# Nanobody substitutions against a BppU N-terminal domain-containing protein

The target is a BppU N-terminal domain-containing protein from Halobacteria.

Target sequence: MCESFYLKSGDTAPVLEAVLLDENGESIDLNDAEVQFRLQEPRGGSPVLNDAATSFDANGGIVRYSWSEDEISELTGRFRADFIVDYPDGSQETFPNDGFHDVIITD

Starting nanobody: QLQLVESGGGLVQAGGSLRLSCTASGSTYIMGWFRQGPGKEREFVAYINVKSGSTYYADSVKGRFTISRDNAKNTLYLQMNSLKSEDTAVYYCAALPSRNHPLLVWGKGTRVTVSS

Structure prediction before any mutation:
Amino acid sequence: MCESFYLKSGDTAPVLEAVLLDENGESIDLNDAEVQFRLQEPRGGSPVLNDAATSFDANGGIVRYSWSEDEISELTGRFRADFIVDYPDGSQETFPNDGFHDVIITD
Amino acid sequence: QLQLVESGGGLVQAGGSLRLSCTASGSTYIMGWFRQGPGKEREFVAYINVKSGSTYYADSVKGRFTISRDNAKNTLYLQMNSLKSEDTAVYYCAALPSRNHPLLVWGKGTRVTVSS
């Protein structure tokens, strides 16, 4: 049931902006947390990209990822994307909790 | 496609109040407000979970701004009180159409100018 995010290889203007929600549909508190953006091929394996999120609004559970030119120019195809949150107590969660964001990069 | 139409922006003196409105053309899971001031990146202001009614505010607006929604009209409101020059920005309505939608949908924005 995931909606797809589309961009052209080499385009850095689109910002992926997500609201991180818990199992009850409420925003995640990101104060003092670390957030990573991960991009993987559909079949899994090592991520093709695993970078710190570009920015986030902790009170609202909002995270952003802006593509770098070097990264996006080398990628084409369908990918699974998610955000990984490392909490101050050492625990970790992956968002979306159920599934992934579908990212389609075309040349 | 979900469309969002903002209104209510304008020029106001510091210390004054404005109420912004945003009408959505379809279903939403979260509705909220963001703003972009001159030379700044877009920042979160407030949002409301449409189903639960839970509200979230940026620290810079807590106690001054109130977000609310009229479910019958599918309309989001932002009551802005005690306005400061720092609140000058284009205010964008934003919505998440469903829980798993990867992108916020954006309105065209309404300009708020707070003069001293």
């Amino acid at each position: 049931m995931c909606e797809s995010f589309y961009l052209k290889s080499g385009d850095t203007a689109p910002v992926l902006e997500a609201v991180l929600l818990d199992e009850n549909g409420e925003s995640i508190d990101l104060n003092d947390a670390e957030v990573q953006f991960r991009l993987q091929e559909p079949r899994g394996g090592s991520p093709v990209l695993n970078d710190a999120a570009t920015s986030f609004d902790a009170n609202g559970g909002i995270v952003r990822y802006s593509w770098s030119e070097d990264e996006i120019s080398e990628l084409t195809g369908r990918f699974r994307a998610d955000f990984i949150v490392d909490y101050p107590d050492g625990s970790q969660e992956t968002f979306p909790n159920d599934g992934f964001h579908d990212v389609i990069i075309t040349d | 496609q979900l469309q969002l139409v903002e209104s209510g922006g304008g020029l106001v003196q510091a210390g004054g109040s404005l109420r912004l409105s945003c009408t959505a053309s379809g279903s939403t899971y979260i509705m909220g407000w963001f703003r972009q001031g001159p030379g700044k990146e877009r920042e979160f202001v407030a949002y409301i979970n449409v189903k639960s009614g839970s509200t979230y505010y940026a620290d810079s607006v807590k106690g001054r701004f109130t977000i609310s929604r009229d479910n019958a009209k599918n309309t989001l409101y932002l009551q802005m009180n005690s306005l400061k020059s720092e609140d000058t920005a284009v205010y964008y309505c934003a919505a998440l159409p469903s829980r798993n939608h990867p992108l916020l949908v954006w309105g065209k924005g309404t300009r708020v100018t707070v003069s001293s």

All structures, and all effects of substitutions on binding, are computed rather than measured.

## The binder's CDR3 loop and CDR2 flank

The first mutant changes L to M at position 103 of the binder, and the predicted stability of the complex is about unchanged. Both side chains rest against target F5 and L16, so flexible methionine seems to do the same hydrophobic job as leucine. The starting design remains the parent, the best design so far, on which the next mutant is built.

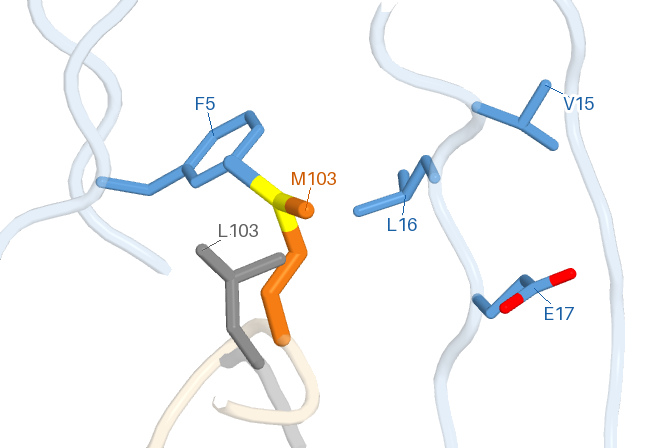
L to M at position 103 near target F5 and L16, with the old side chain gray, the new one orange and target residues blue. Here and below, any dashes link polar atoms that lie close in one sampled model; the description keeps to bonds found in a majority of the models.

Changing Y to T at position 56 and H to K at position 101 is expected to lower affinity. In the parent, binder Y56 lies against target S27 and binder H101 against target E3. Lysine might seem a good partner for that glutamate, but the mutant cannot be placed reliably on the target, and neither substitution can be blamed alone.

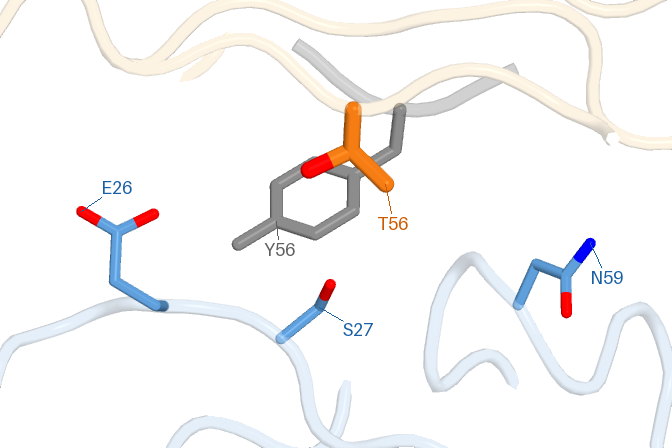
Y to T at position 56, with target E26, S27 and N59.

With Y to N at position 56 and P to K at position 102, the complex is predicted to form less readily. The pair removes both the aromatic ring beside target S27 and a rigid proline that meets target E3 and H101. Either loss could matter, and the new contacts are uncertain.

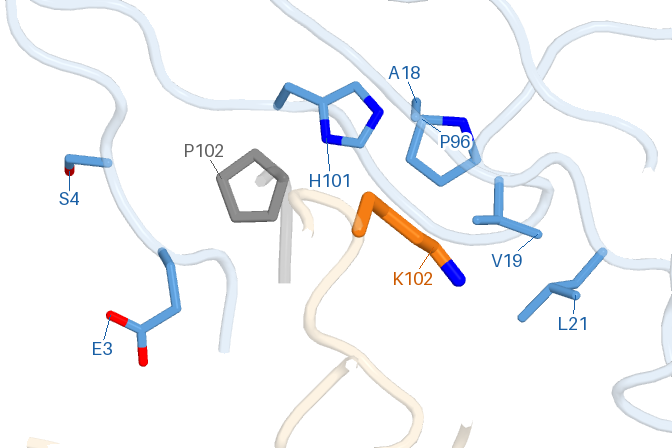
P to K at position 102, laid onto the parent's pose near target E3, P96 and H101.

Substituting N to E at position 100 leaves the modelled complex about as stable as before. The asparagine only grazes target M1, C2, E3 and H101, and the glutamate only grazes target H101, which suggests a peripheral position. A salt bridge appears between binder R42 and target E17 without a net gain, and the parent stays.

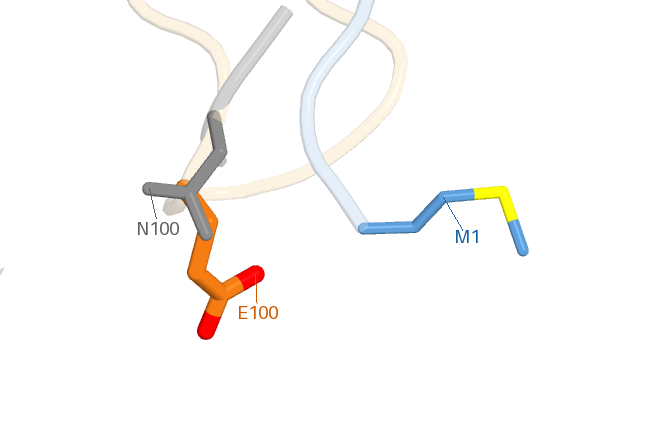
N to E at position 100, with target M1.

## In and around the target's L21–S27 loop

A change of N to Y at position 49 is expected to reduce affinity. Binder N49 hydrogen-bonds to the backbone of target G25, a contact that a much longer side chain is unlikely to copy. The mutant has no dependable bound model to show whether this is the cause.

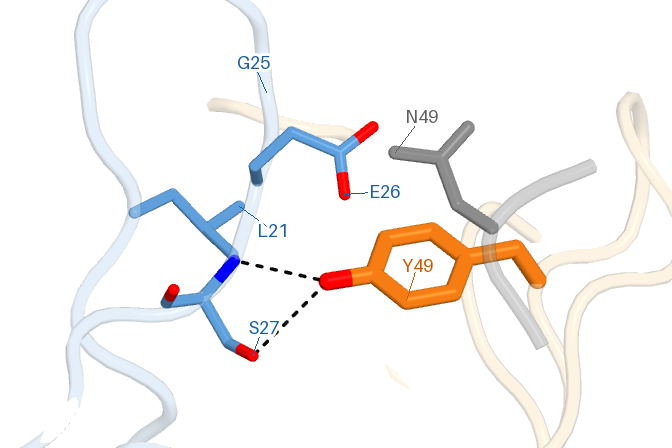
N to Y at position 49, with target G25, E26 and S27.

If the binder takes R to M at position 99, the complex is predicted to form about as readily. The arginine hydrogen-bonds to the backbone of target D22 and E23 and leans on E23 and G25. A methionine side chain cannot donate those bonds, so they may be dispensable, although the mutant's placement is uncertain. Arginine is retained.

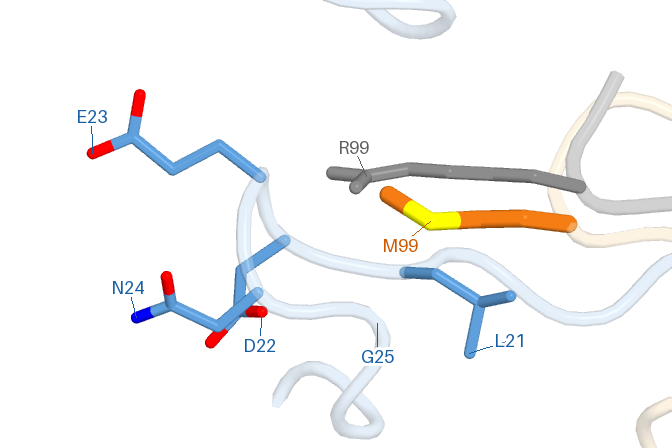
R to M at position 99, with target D22, E23 and G25.

Replacing P with G at position 102 has little effect on computed stability, and the parent is kept. Glycine lacks the ring that touches target E3 and H101, which hints that proline is not essential here. How this mutant sits on the target is unresolved.

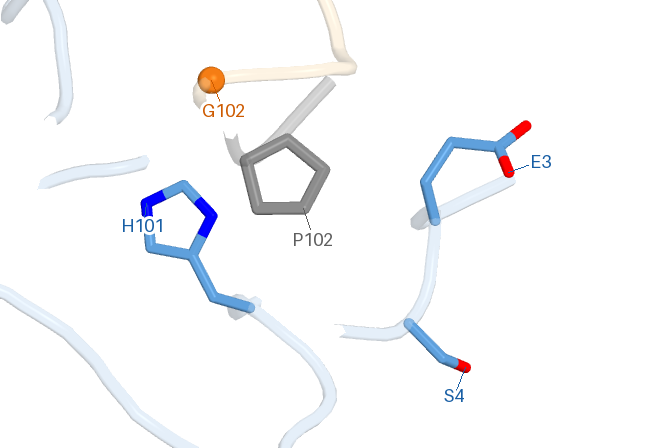
P to G at position 102, laid onto the parent's pose near target E3, S4 and H101.

The substitution Y to N at position 47 is expected to weaken binding. This framework tyrosine covers target G60 and I62 while hydrogen-bonding to S27 and the G60 backbone. Asparagine is probably too short to combine these roles, though no trustworthy model shows its contacts.

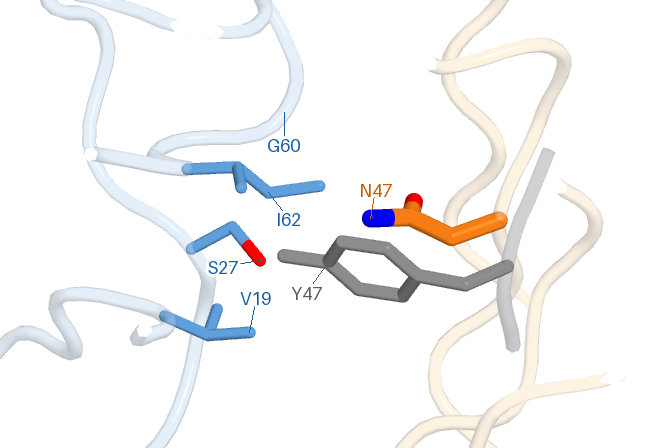
Y to N at position 47, with target S27, G60 and I62.

## The target's L16–V19 strand and D57–I62 patch

With L to I at position 103, the complex is predicted to form more readily. Isoleucine keeps the contacts with target F5 and L16 and also reaches target F83 and H101. Since methionine brings no gain, the benefit probably comes from the branched shape more than from hydrophobicity alone. Elsewhere, binder L2 and P97 engage target E3, while the hydrogen bond from binder S52 to target E26 is among the contacts lost. This mutant becomes the parent.

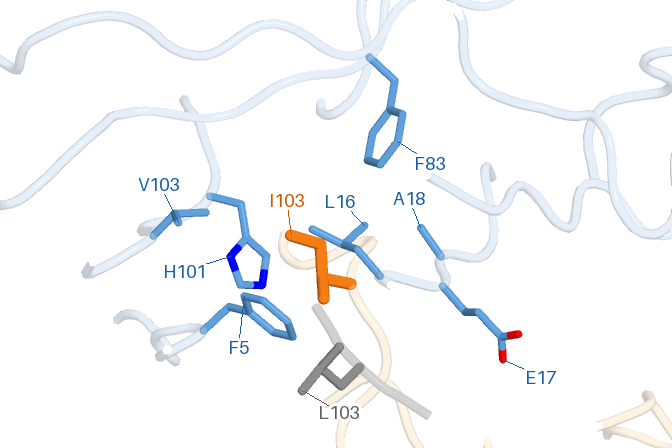
L to I at position 103, with target F5, L16, F83 and H101.

Changing L to F at position 104 destabilizes the modelled complex. Both residues pair backbone to backbone with target E17 and lie against E17 and V19, so the local contacts do not explain the loss. The larger ring may shift the binder: among other changes, its L2 and P97 lose their new contacts with target E3.

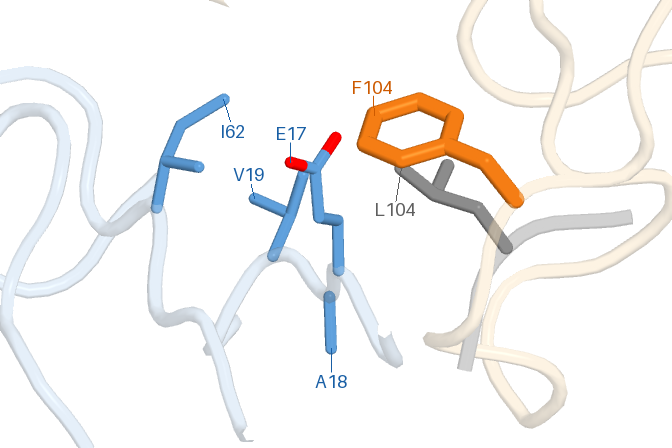
L to F at position 104, with target E17, V19 and I62.

Together, Y to R at position 47 and S to N at position 52 are expected to lower affinity sharply. In this parent, Y47 spans target V19, G60 and I62 and keeps its hydrogen bonds, whereas binder S52 merely brushes target E26. A charge replacing the ring is the likelier cause, but it is not tested alone and the mutant's binding mode is unclear.

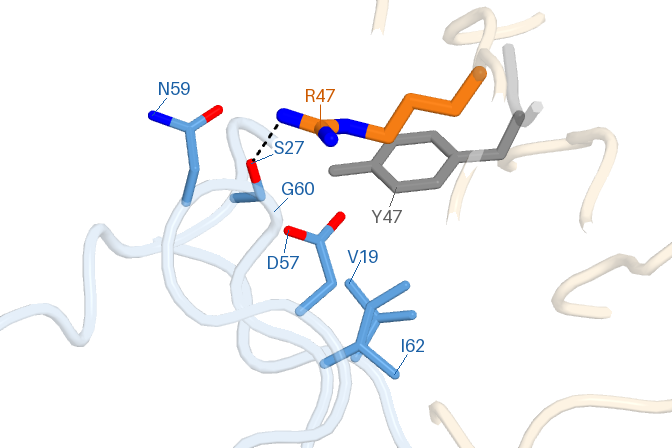
Y to R at position 47, with target V19, S27, G60 and I62.

After Y to L at position 56, the complex is predicted to form far less readily. The parent's tyrosine now hydrogen-bonds to target D57 and lies across D57, N59 and G60. Leucine has neither the hydroxyl nor the flat ring, which this parent may depend on, although the mutant yields no reliable structure.

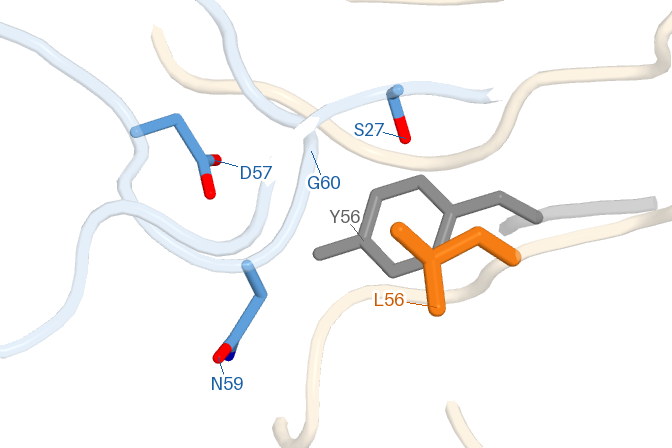
Y to L at position 56, with target S27, D57, N59 and G60.

Substituting L to V at position 104 is computed to destabilize the complex greatly, and leaves its geometry uncertain. Valine may be too short to cover target E17 and V19. With phenylalanine also unfavorable, the site appears selective for size and shape.

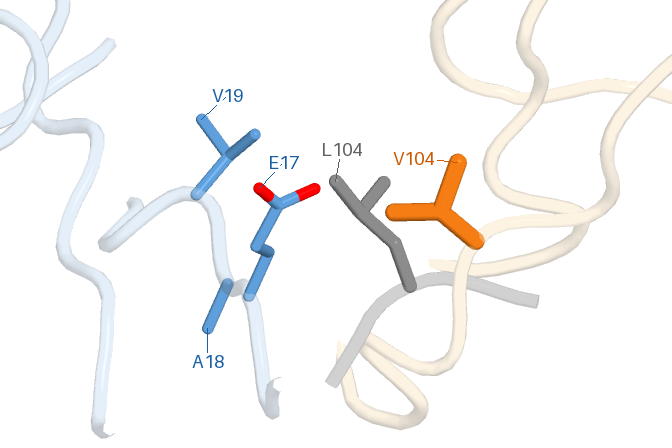
L to V at position 104, with target E17, A18 and V19.

## CDR3 and CDR2 on either side of target L21

A change of P to Q at position 102 is expected to raise affinity. The backbone pairing with target V19 and the contacts with target P96 and H101 persist. Glutamine gives up target F83 but reaches L20 and L21 and hydrogen-bonds to the L21 backbone. That added bond plausibly explains a gain that glycine does not give in the starting design, even as binder R99 loses its bonds to target D22 and N97. This mutant is the new parent.

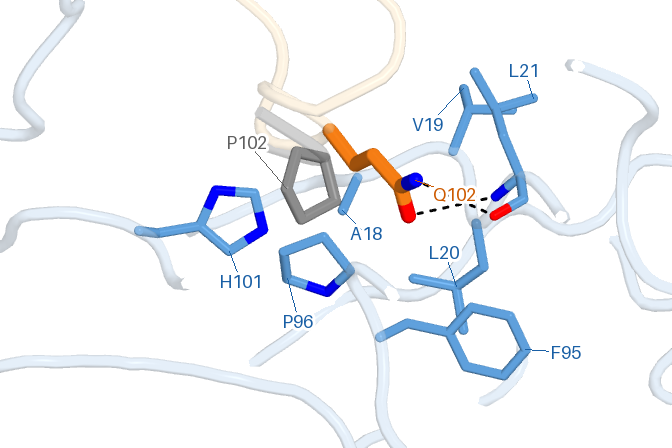
P to Q at position 102, with target V19, L20, L21 and P96.

When Y to L at position 56 is repeated on this parent, the complex is predicted to form about as readily. Leucine loses the hydrogen bond to target D57 and only skims N59 and G60. The tyrosine's contacts are the same in both parents, so they do not explain the milder result; perhaps binder Q102 makes them less necessary. Tyrosine is kept.

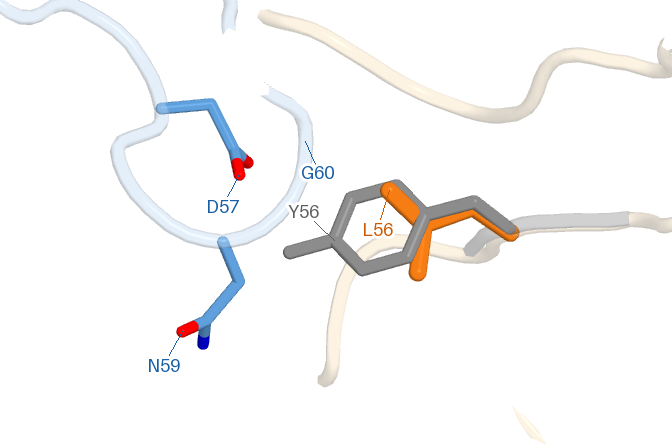
Y to L at position 56, with target D57, N59 and G60.

Combining R to L at position 99 with I to T at position 103 is predicted to destabilize the complex severely. Binder R99 rests on target E23 and G25, and I103 on target L16 and H101; their replacements cannot be located with confidence. A polar threonine in a largely hydrophobic site is a reasonable suspect, but the effects are not separated.

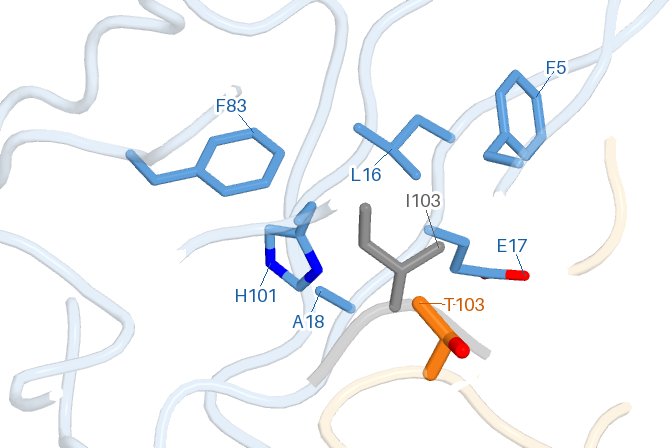
I to T at position 103, with target F5, L16, F83 and H101.

The pair L to T at position 96 and H to Q at position 101 is expected to increase affinity. Position 96 loses target L21 and keeps no stable contact, while position 101 trades its packing and hydrogen bond at target E3 for contact with C2. Binder I30 gains target V19, and binder R42 comes near the like-charged target R64. These contacts do not readily explain the gain, and neither substitution can be credited alone. Both pass into the parent.

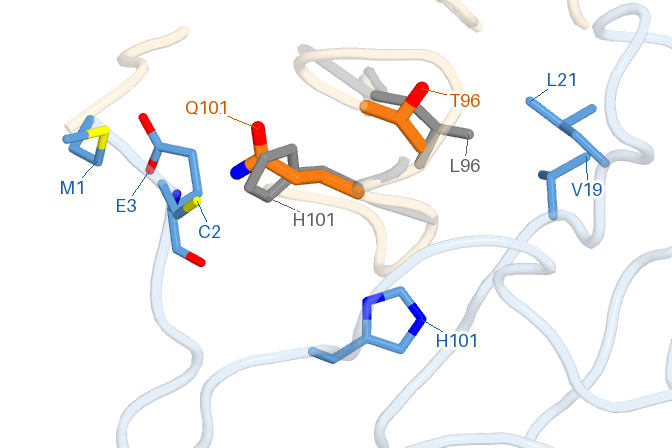
H to Q at position 101 and L to T at position 96, with target C2, E3, V19 and L21.

With Q to I at position 102 and L to I at position 104, the complex is predicted to form much less readily. Both backbone pairings survive. Binder I102 meets target A18, F83, F95 and P96 but lacks the bond to L21, and binder I104 trades target V19 for A18. Binder Y47 also loses its bond to target S27. The new hydrophobic contacts apparently cannot offset the losses, though each substitution's share is unknown.

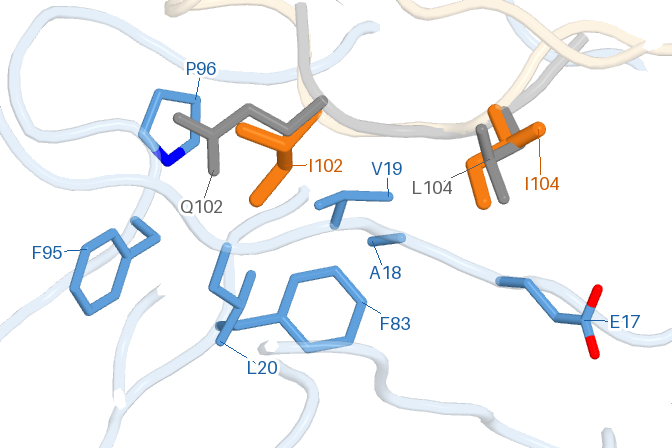
Q to I at position 102 and L to I at position 104, with target E17, A18, V19 and F95.

Repeating N to Y at position 49 on this parent leaves computed stability about unchanged. Tyrosine exchanges the bond to the target G25 backbone for bonds to the backbone and side chain of S27, while binder Y29 takes over at G25. This compensation may be unavailable in the starting design, where the same substitution fares worse. Asparagine stays.

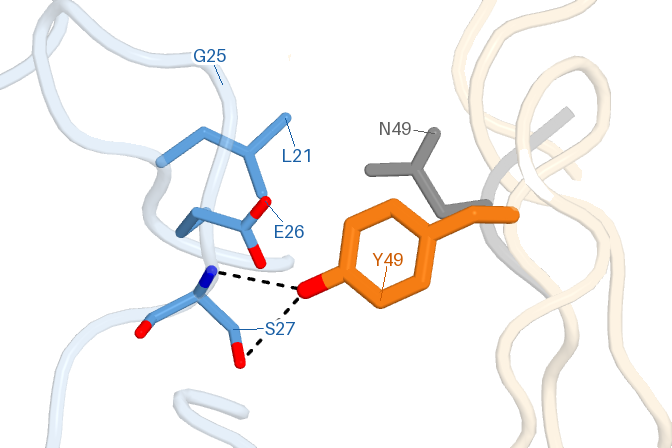
N to Y at position 49, with target L21, G25 and S27.

## The whole interface

The best design carries L to T at position 96, H to Q at position 101, P to Q at position 102 and L to I at position 103. It is predicted to bind far better than the starting nanobody, and its interface is modelled with confidence.

Final sequence: QLQLVESGGGLVQAGGSLRLSCTASGSTYIMGWFRQGPGKEREFVAYINVKSGSTYYADSVKGRFTISRDNAKNTLYLQMNSLKSEDTAVYYCAATPSRNQQILVWGKGTRVTVSS

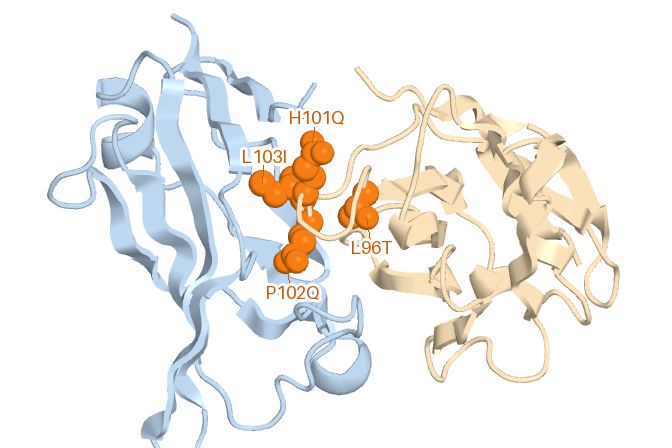
The final complex, with the target pale blue, the binder pale orange and side chains that differ from the start as orange spheres.

## What the target wants from a binder

The predictions favor a CDR3 whose backbone pairs with target E17 and V19. Along it, they prefer glutamine at 102 to reach the target L21 backbone, isoleucine at 103 against target F5, L16 and H101, and leucine at 104 over target E17 and V19. Binder T96 and Q101 are favored as a pair. On the framework, tyrosine at 47 supplies both a ring for target V19, G60 and I62 and a hydroxyl for hydrogen bonding.

Binder Y56 and N49 are the safer choices, since their replacements are tolerated only in later parents. Positions 99 and 100 accept the single substitutions tried in the starting design. The predictions argue against a small polar residue at 47 and against phenylalanine or valine at 104. Arginine at 47, threonine at 103 and isoleucine at 102 or 104 also look risky, though each appears only alongside another substitution.